# Replacements in a nanobody against a Streptomyces oxidoreductase

The target is an oxidoreductase from an unclassified Streptomyces.

Target sequence: MRDKVVIDTCNYYAERDGHDPELDSDATTSSERIRAHTRANVVKAFNAIYWENLRDGDRPKGAPDRLAIPISGSDEDAKAVVAGLIRDIGFDPVDAGNLGQGGRKHQPGTKAYGAEMRAEELSALFHAV

Starting nanobody, numbered sequentially along the chain: QVQLVESGGGLVQVGGSLRLSCVVSGSSLFAGRVGWYRQAPGKRREMVADINTRGKTNYAGSVKGRFTISRDNAKKTSYLQMNNVKPEDTGVYYCRLENLYDYWGQGTQVTVSS

The two are predicted to dock like this:
């Protein structure tokens, strides 16, 4: 796993998954826990797009309604790999930042979660103070 | 920092062949879609060919059947093989890498002599 990119597509929901004090208190994120366990280059992606949009929402490059997919990770090369795949399948990647702070920007309960935004809109959301 | 450097440009006779190279540096992996674009004097920059992360290629109609794009991920290099060149192929050729960001090379001149 040391040189591998792992895509974490998962979400934590306390009601579904059972309460975890560190996740409930926001002391860490589920993706950071996966990284600590696997020691892989973890990229959080595909967790914030509804499956119907992932199935049907792809568009050609430059299309005005092409959806953005947020990504987070602490290794820039790993994020570049995942971003390349996101573009190949018909979506625009938007960097939310590192695995912790960035991952929090598109987890459940955020405005980015389930959003049907273009890349410009999503980027503006991530840079809002 | 990711940098793209094109090479292999020069003077080529009509009907001849030329191979362009684009080397990517500043990354441990060759990640993203690679494209070749060209700009002729007095014209806008136009797409010539691209190749995605899985090797799927697309070509402009004006070069289809004459040009071949490829990539060597181990060498972090893309190639554009230009065969049966025509005067309208003259221009500056640019390499583009698309992943999280757009990266462009500085360009290499190709001149097709009649």
């Amino acid at each position: 796993m040391r040189d591998k990119v792992v895509i974490d597509t998962c979400n934590y929901y306390a009601e579904r998954d059972g309460h975890d004090p560190e996740l409930d208190s926001d002391a860490t994120t589920s993706s950071e826990r996966i990284r600590a366990h696997t020691r892989a280059n973890v990229v959080k992606a595909f967790n914030a797009i509804y499956w119907e949009n992932l199935r049907d929402g792809d568009r050609p490059k430059g299309a005005p309604d092409r959806l953005a997919i947020p990504i987070s990770g602490s290794d820039e090369d790993a994020k570049a790999v995942v971003a390349g795949l996101i573009r190949d399948i018909g979506f625009d990647p938007v960097d939310a930042g590192n695995l912790g702070q960035g991952g929090r920007k598109h987890q459940p309960g955020t405005k980015a979660y389930g959003a049907e935004m273009r890349a410009e809109e999503l980027s503006a959301l991530f840079h809002a103070v | 920092q990711v940098q793209l450097v094109e090479s292999g440009g020069g003077l080529v006779q009509v009907g001849g062949s030329l191979r362009l190279s684009c080397v990517v540096s500043g990354s441990s992996l060759f990640a993203g879609r690679v494209g070749w674009y060209r700009q002729a004097p007095g014209k806008r920059r136009e797409m010539v060919a691209d190749i995605n992360t899985r090797g799927k290629t697309n070509y402009a109609g004006s070069v289809k059947g004459r040009f071949t794009i490829s990539r060597d991920n181990a060498k972090k290099t893309s190639y554009l093989q230009m065969n049966n060149v025509k005067p309208e192929d003259t221009g500056v050729y640019y390499c583009r890498l698309e992943n999280l960001y757009d990266y462009w090379g500085q360009g290499t001149q190709v001149t097709v002599s009649s």

All structures and binding effects here are computed rather than measured, and they may be mistaken.

## CDR1 and CDR2 along the target helix

Mutant 1. For the R54Y variant, the predicted strength of binding shrinks relative to the template, the best design so far, which here is the starting nanobody. In CDR2, R54 only grazes target D88 and I89. The mutant has no reliable placement, so its contacts are unknown, but losing a positive charge near the acidic D88 is a plausible cost. R54 stays.

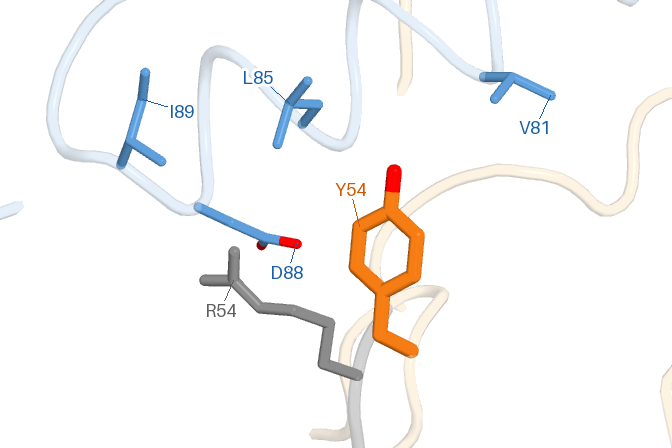
R54Y near target V81, L85, D88 and I89, with the old side chain gray, the new one orange and target residues blue. Each close-up shows one of several predicted models, with close polar atoms joined by dashes; only those that persist from model to model count as bonds in the text.

Mutant 2. According to the prediction, S28Y+L29Y+A31L makes the binder worse at holding the target. In the template's CDR1, S28 hydrogen-bonds to target D77, L29 rests against target D77 and V81, and A31 meets target A80 and V81. With three larger side chains, the binding geometry becomes uncertain. No single replacement can be blamed, and none is kept.

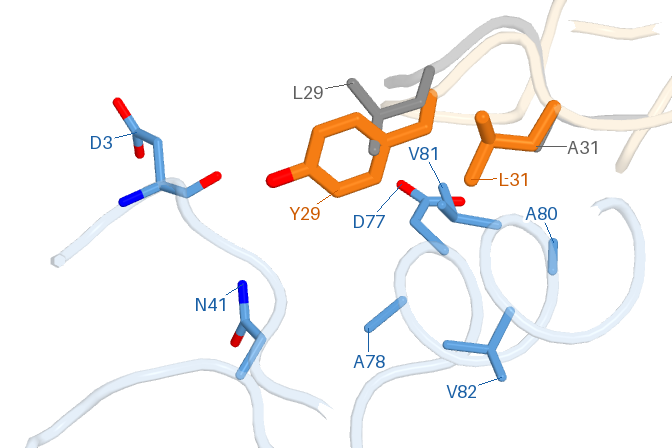
A31L and L29Y overlaid on the template's pose, near target D77, A80 and V81.

Mutant 3. Predicted binding after R33H is better than that of the template. R33 in CDR1 holds its positive charge close to target K61, which is also positive. The shorter, mostly neutral histidine lies against target R87 and D88 and hydrogen-bonds to D88, while binder L100 loses contact with target I71. Relief of charge repulsion is a likely reason for the gain. This mutant becomes the template.

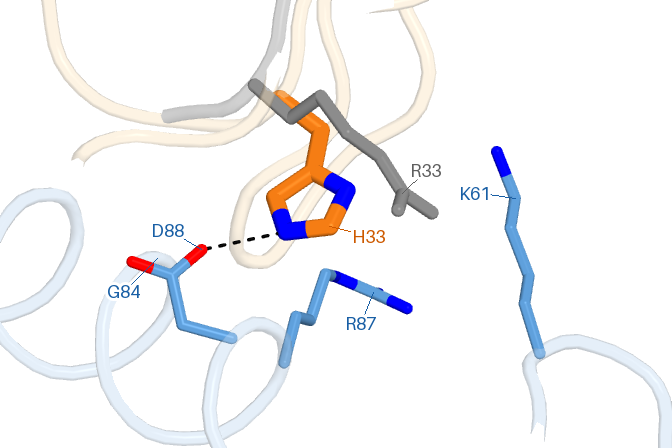
R33H with target K61, G84, R87 and D88.

## The three CDRs around target A80 to D88

Mutant 4. With N99K in place, the binder is expected to underperform the template by a wide margin. N99 in CDR3 sits against target A80, and its backbone hydrogen-bonds to target R87. No dependable complex emerges with lysine, whose length and positive charge may suit a spot so near R87 poorly. N99 stays.

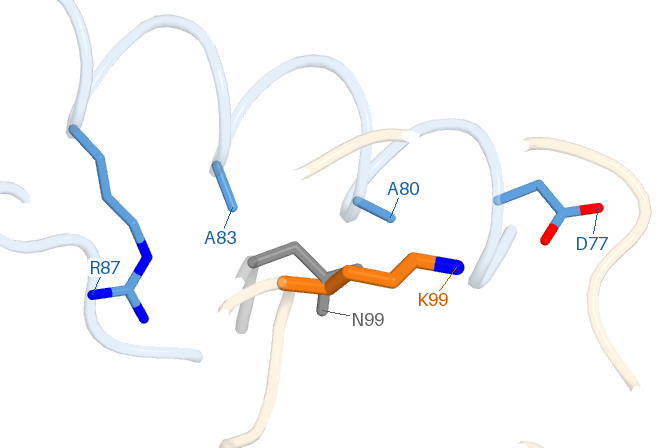
N99K with target D77, A80, A83 and R87.

Mutant 5. Logged A31I+N52K+E98D. Predicted affinity for the target: much worsened. In the template, A31 touches target A80 and V81, N52 touches target D88, and E98 forms a salt bridge with target K61 while leaning on R87. Aspartate keeps the charge but shortens the reach, which could matter. The mutant's placement is unresolved and the three effects cannot be separated, so the cause stays open. All three are dropped.

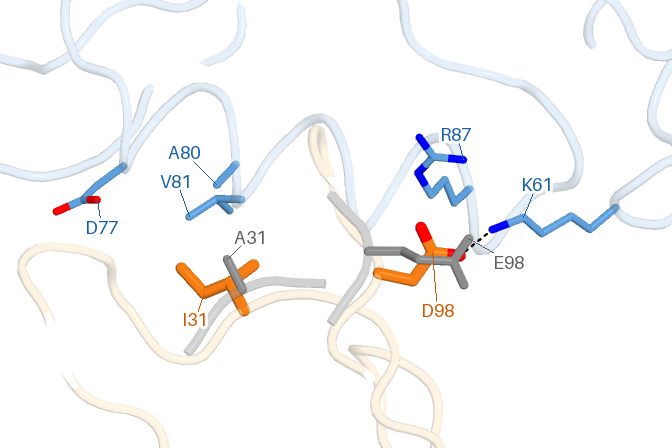
A31I and E98D with target K61, D77, A80, V81 and R87.

Mutant 6. For the A31Y variant, computed binding weakens. Alanine contacts both target A80 and V81, whereas the tyrosine keeps only V81. Binder Y101 gains a hydrogen bond to target D95, which apparently does not compensate. The template is unchanged.

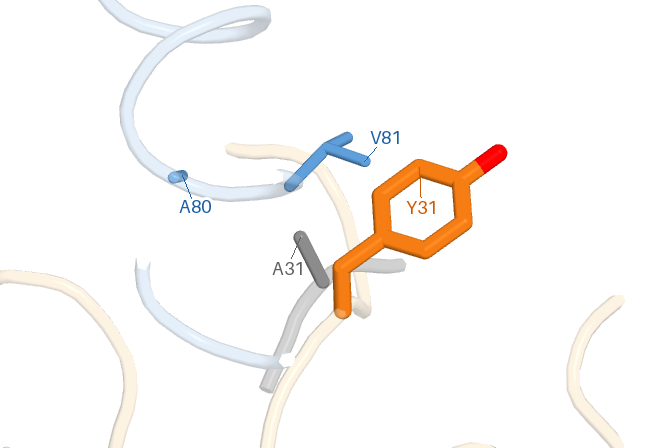
A31Y with target A80 and V81.

Mutant 7. The prediction is that A31W+N99I+L100F makes the binder far worse at holding the target. Template residues A31 and N99 both meet target A80, and L100 lies against target K79, A83 and D95. The mutant cannot be positioned with confidence. Added bulk or the loss of the asparagine amide may be responsible, and the set is discarded.

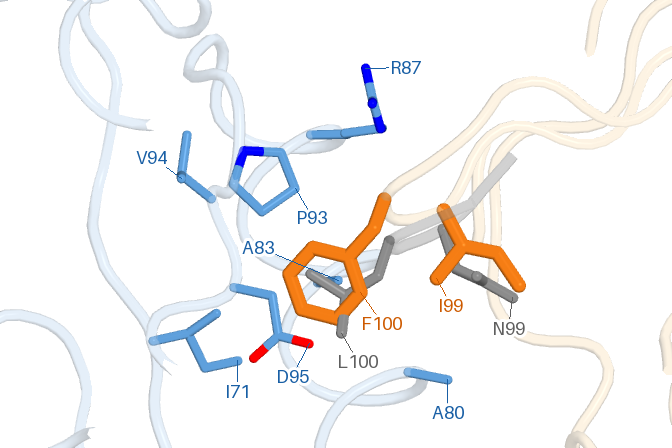
L100F and N99I with target residues including A80, A83, R87, P93 and D95.

Mutant 8. Modelled binding after N52R is far worse than that of the template. N52 in CDR2 rests on target D88. Arginine could in principle pair with that acid, yet no trustworthy arrangement results. Perhaps the site has too little room for a long side chain, which would also fit the earlier mutant containing N52K. N52 stays.

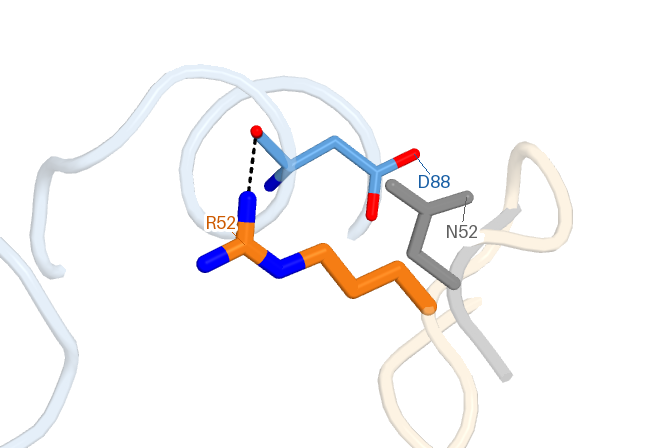
N52R beside target D88.

Mutant 9. With G32P in place, the binder falls far behind the template in the prediction. G32 in CDR1 only brushes target G84, and the mutant has no well-defined bound position, so contacts explain little. Glycine permits backbone angles that proline forbids, suggesting a disturbed loop shape. G32 stays.

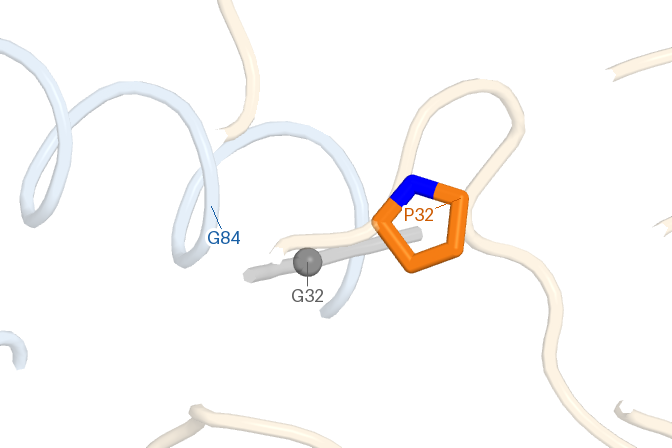
G32P overlaid on the template's pose, beside target G84.

Mutant 10. Logged H33P. Predicted affinity for the target: about maintained. Histidine contacts target R87 and D88, whereas proline contacts G84 and R87 and gives up the hydrogen bond to D88. Binder T53 also loses touch with target G84. That such different residues fare alike suggests the earlier gain comes largely from removing arginine. The template keeps H33.

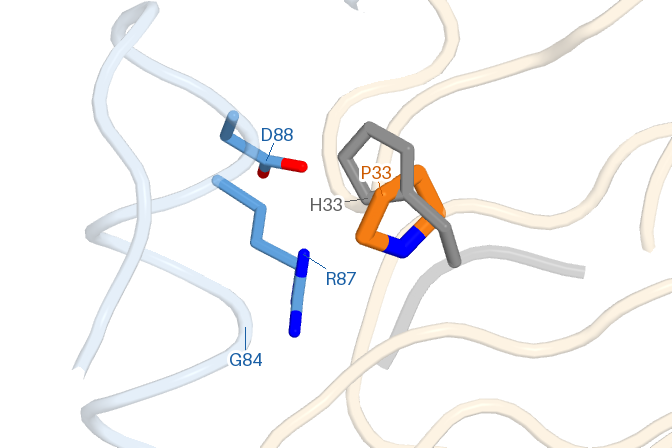
H33P with target G84, R87 and D88.

## The CDR1 edge and the charged patch at target K61, R87 and D88

Mutant 11. For the L29F+A31Y+N58D variant, the predicted strength of binding grows. L29 touches target D77, but F29 has no lasting target contact, and position 58 has none before or after. Y31 now covers both target A80 and V81, as alanine does. Binder H33 gains a hydrogen bond to target K61, and binder Y101 settles against target D95 and hydrogen-bonds to it. Binder R96 no longer sits near the like charge of K61, while binder S28 loses its bond to target D77 and binder T53 its contact with target G84.

Since A31Y alone is unfavorable, the gain needs at least one of its companions, perhaps acting through loop shape or overall charge. All three enter the template.

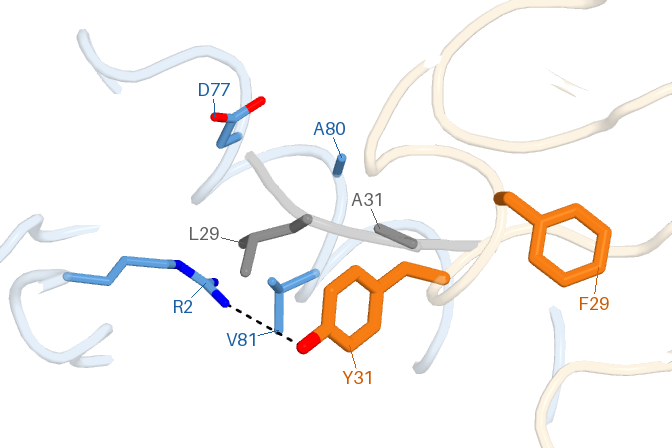
A31Y and L29F with target R2, D77, A80 and V81.

Mutant 12. According to the prediction, E98Q leaves the binder far worse at holding the target. E98 in CDR3 now forms salt bridges with both target K61 and R87. Glutamine still hydrogen-bonds to K61 and touches R87, and binder L100 gains contact with target P93, but both salt bridges vanish. The two side chains are nearly the same size, which points to the negative charge as the important feature. E98 stays.

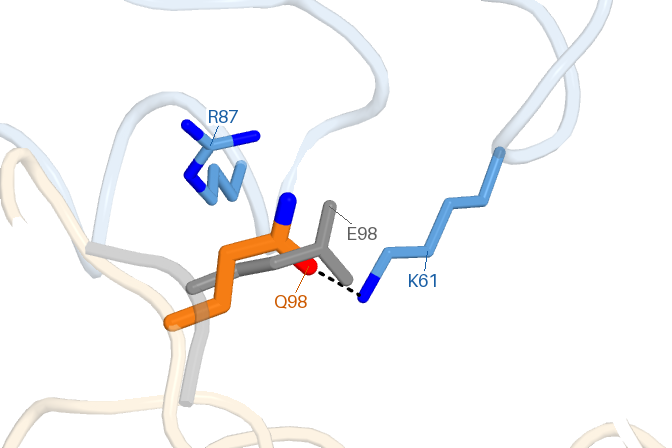
E98Q with target K61 and R87.

Mutant 13. Computed binding after Y31I is worse than that of the template. Both side chains lie on target A80 and V81, so the local contacts do not explain it. Elsewhere, binder H33 loses its hydrogen bond to target K61, and binder Y101 its close fit on target D95. These losses may outweigh new contacts from binder F29, H33 and T53 to target D77, the D88 backbone and G84, respectively. Y31 stays.

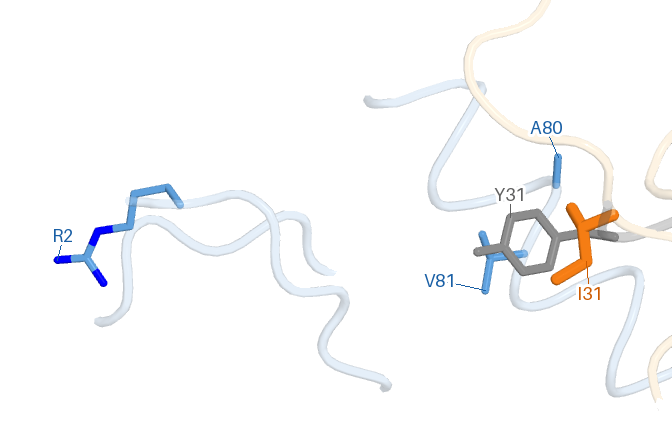
Y31I with target R2, A80 and V81.

Mutant 14. With N52G in place, the binder is predicted to underperform the template. Asparagine fits against target D88, which glycine hardly reaches. Binder R54 gains a salt bridge to D88 and binder D50 meets target K61, but K61 loses its hydrogen bond with binder H33 and again lies near binder R96. Together with N52R, this suggests that position 52 suits a side chain of middling size. N52 stays.

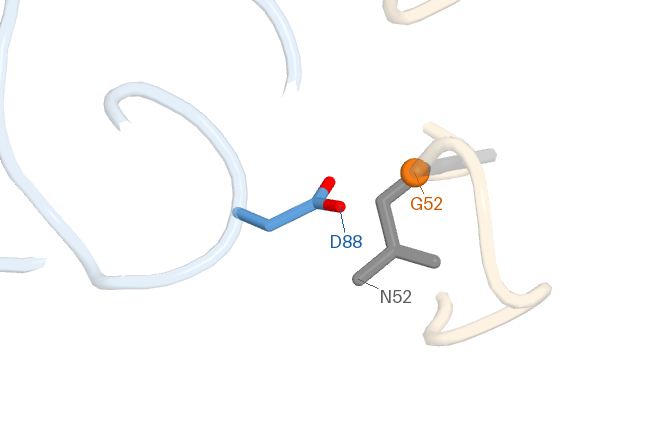
N52G beside target D88.

Mutant 15. Logged S28T. Predicted affinity for the target: improved. Neither serine nor threonine makes a persistent target contact from this CDR1 position, and the one contact gained is between binder L100 and target P93. The branched threonine might steady the loop, but the contacts give no direct explanation. T28 joins the template.

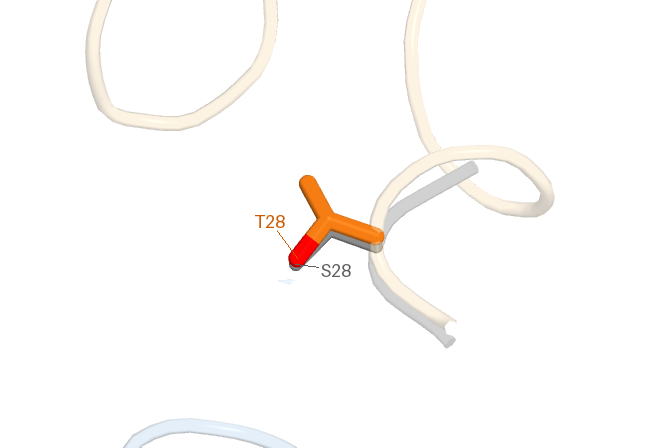
S28T, with no target residue close enough to be drawn.

## Across the interface, from target K61 to D95

Mutant 16. For the Y31D+D50W+T53Y variant, modelled binding strength drops sharply. In the template, Y31 covers target A80 and V81, D50 forms a salt bridge with target K61, and T53 hydrogen-bonds to target D88 through backbone and side chain. The mutant finds no convincing position. A charge on a nonpolar patch, a lost salt bridge and crowding at D88 are all possible causes. The template stands.

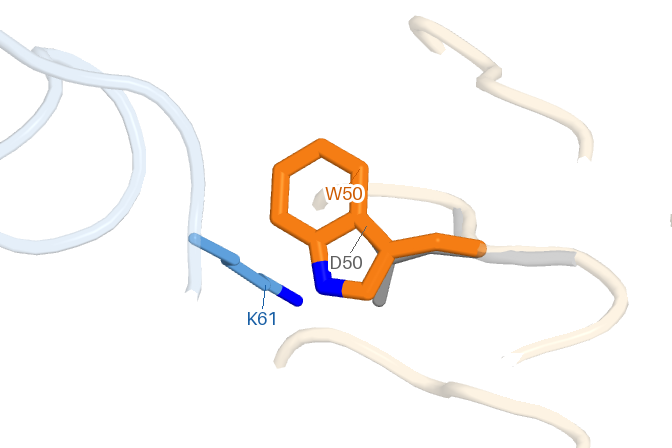
D50W overlaid on the template's pose, beside target K61.

Mutant 17. By the prediction, H33R+R54K+L100R makes the binder far worse at holding the target. Template H33 hydrogen-bonds to target K61 and D88, R54 pairs with target D88, and L100 nestles among target K79, A83, P93 and D95. How the mutant sits is unclear. Its new arginines could be repelled by target K61 and K79, though no individual effect is isolated. None is carried forward.

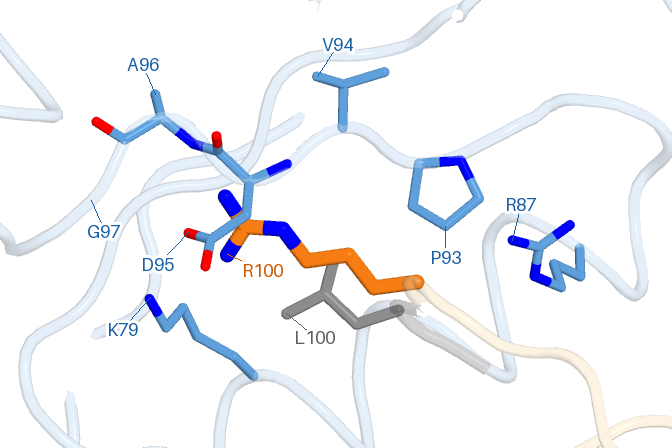
L100R overlaid on the template's pose, near target K79, R87, P93 and D95.

## What this target wants from a binder

The best design is mutant 15, carrying S28T+L29F+A31Y+R33H+N58D. Its predicted binding is far better than that of the start, with moderate confidence in the modelled interface.

Final sequence: QVQLVESGGGLVQVGGSLRLSCVVSGSTFFYGHVGWYRQAPGKRREMVADINTRGKTDYAGSVKGRFTISRDNAKKTSYLQMNNVKPEDTGVYYCRLENLYDYWGQGTQVTVSS

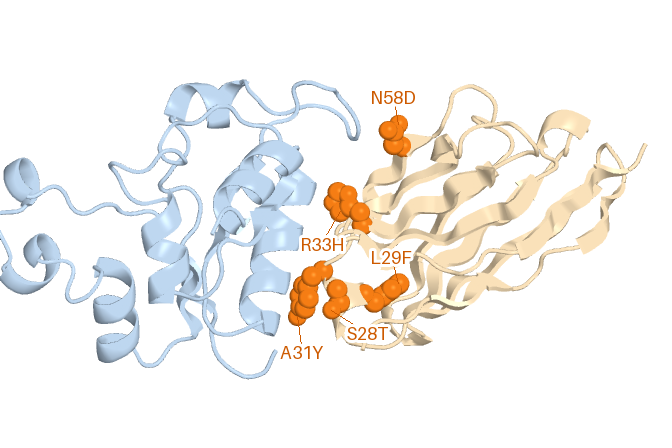
The whole final complex, with the target pale blue, the binder pale orange and side chains that differ from the start as orange spheres.

The predictions favor a binder that complements the charges of target K61, R87 and D88. The clearest requirement is a negative charge at binder position 98, where glutamate bridges K61 and R87. Binder D50 and D102 add salt bridges to K61 and R87, respectively, though neither is tested alone. At binder position 33, histidine or proline is preferred to arginine. Around target D88, the favored binder residues are a medium-sized polar N52, a hydrogen-bonding T53 and a positive R54.

Along the target helix, the predictions favor a flexible G32 and a compact N99 in the binder, with the aliphatic L100 reaching target K79, A83 and P93, and Y101 meeting target D95. Binder Y31 suits target A80 and V81, but is favored only in the set with F29 and D58. Binder T28 helps without a steady contact of its own.

The predictions argue against neutralizing binder E98, placing long positive side chains at 33, 52 or 99, removing the side chain at 52, or putting proline at 32 or tyrosine at 54. Enlarging several contacting residues at once also tends to weaken predicted binding.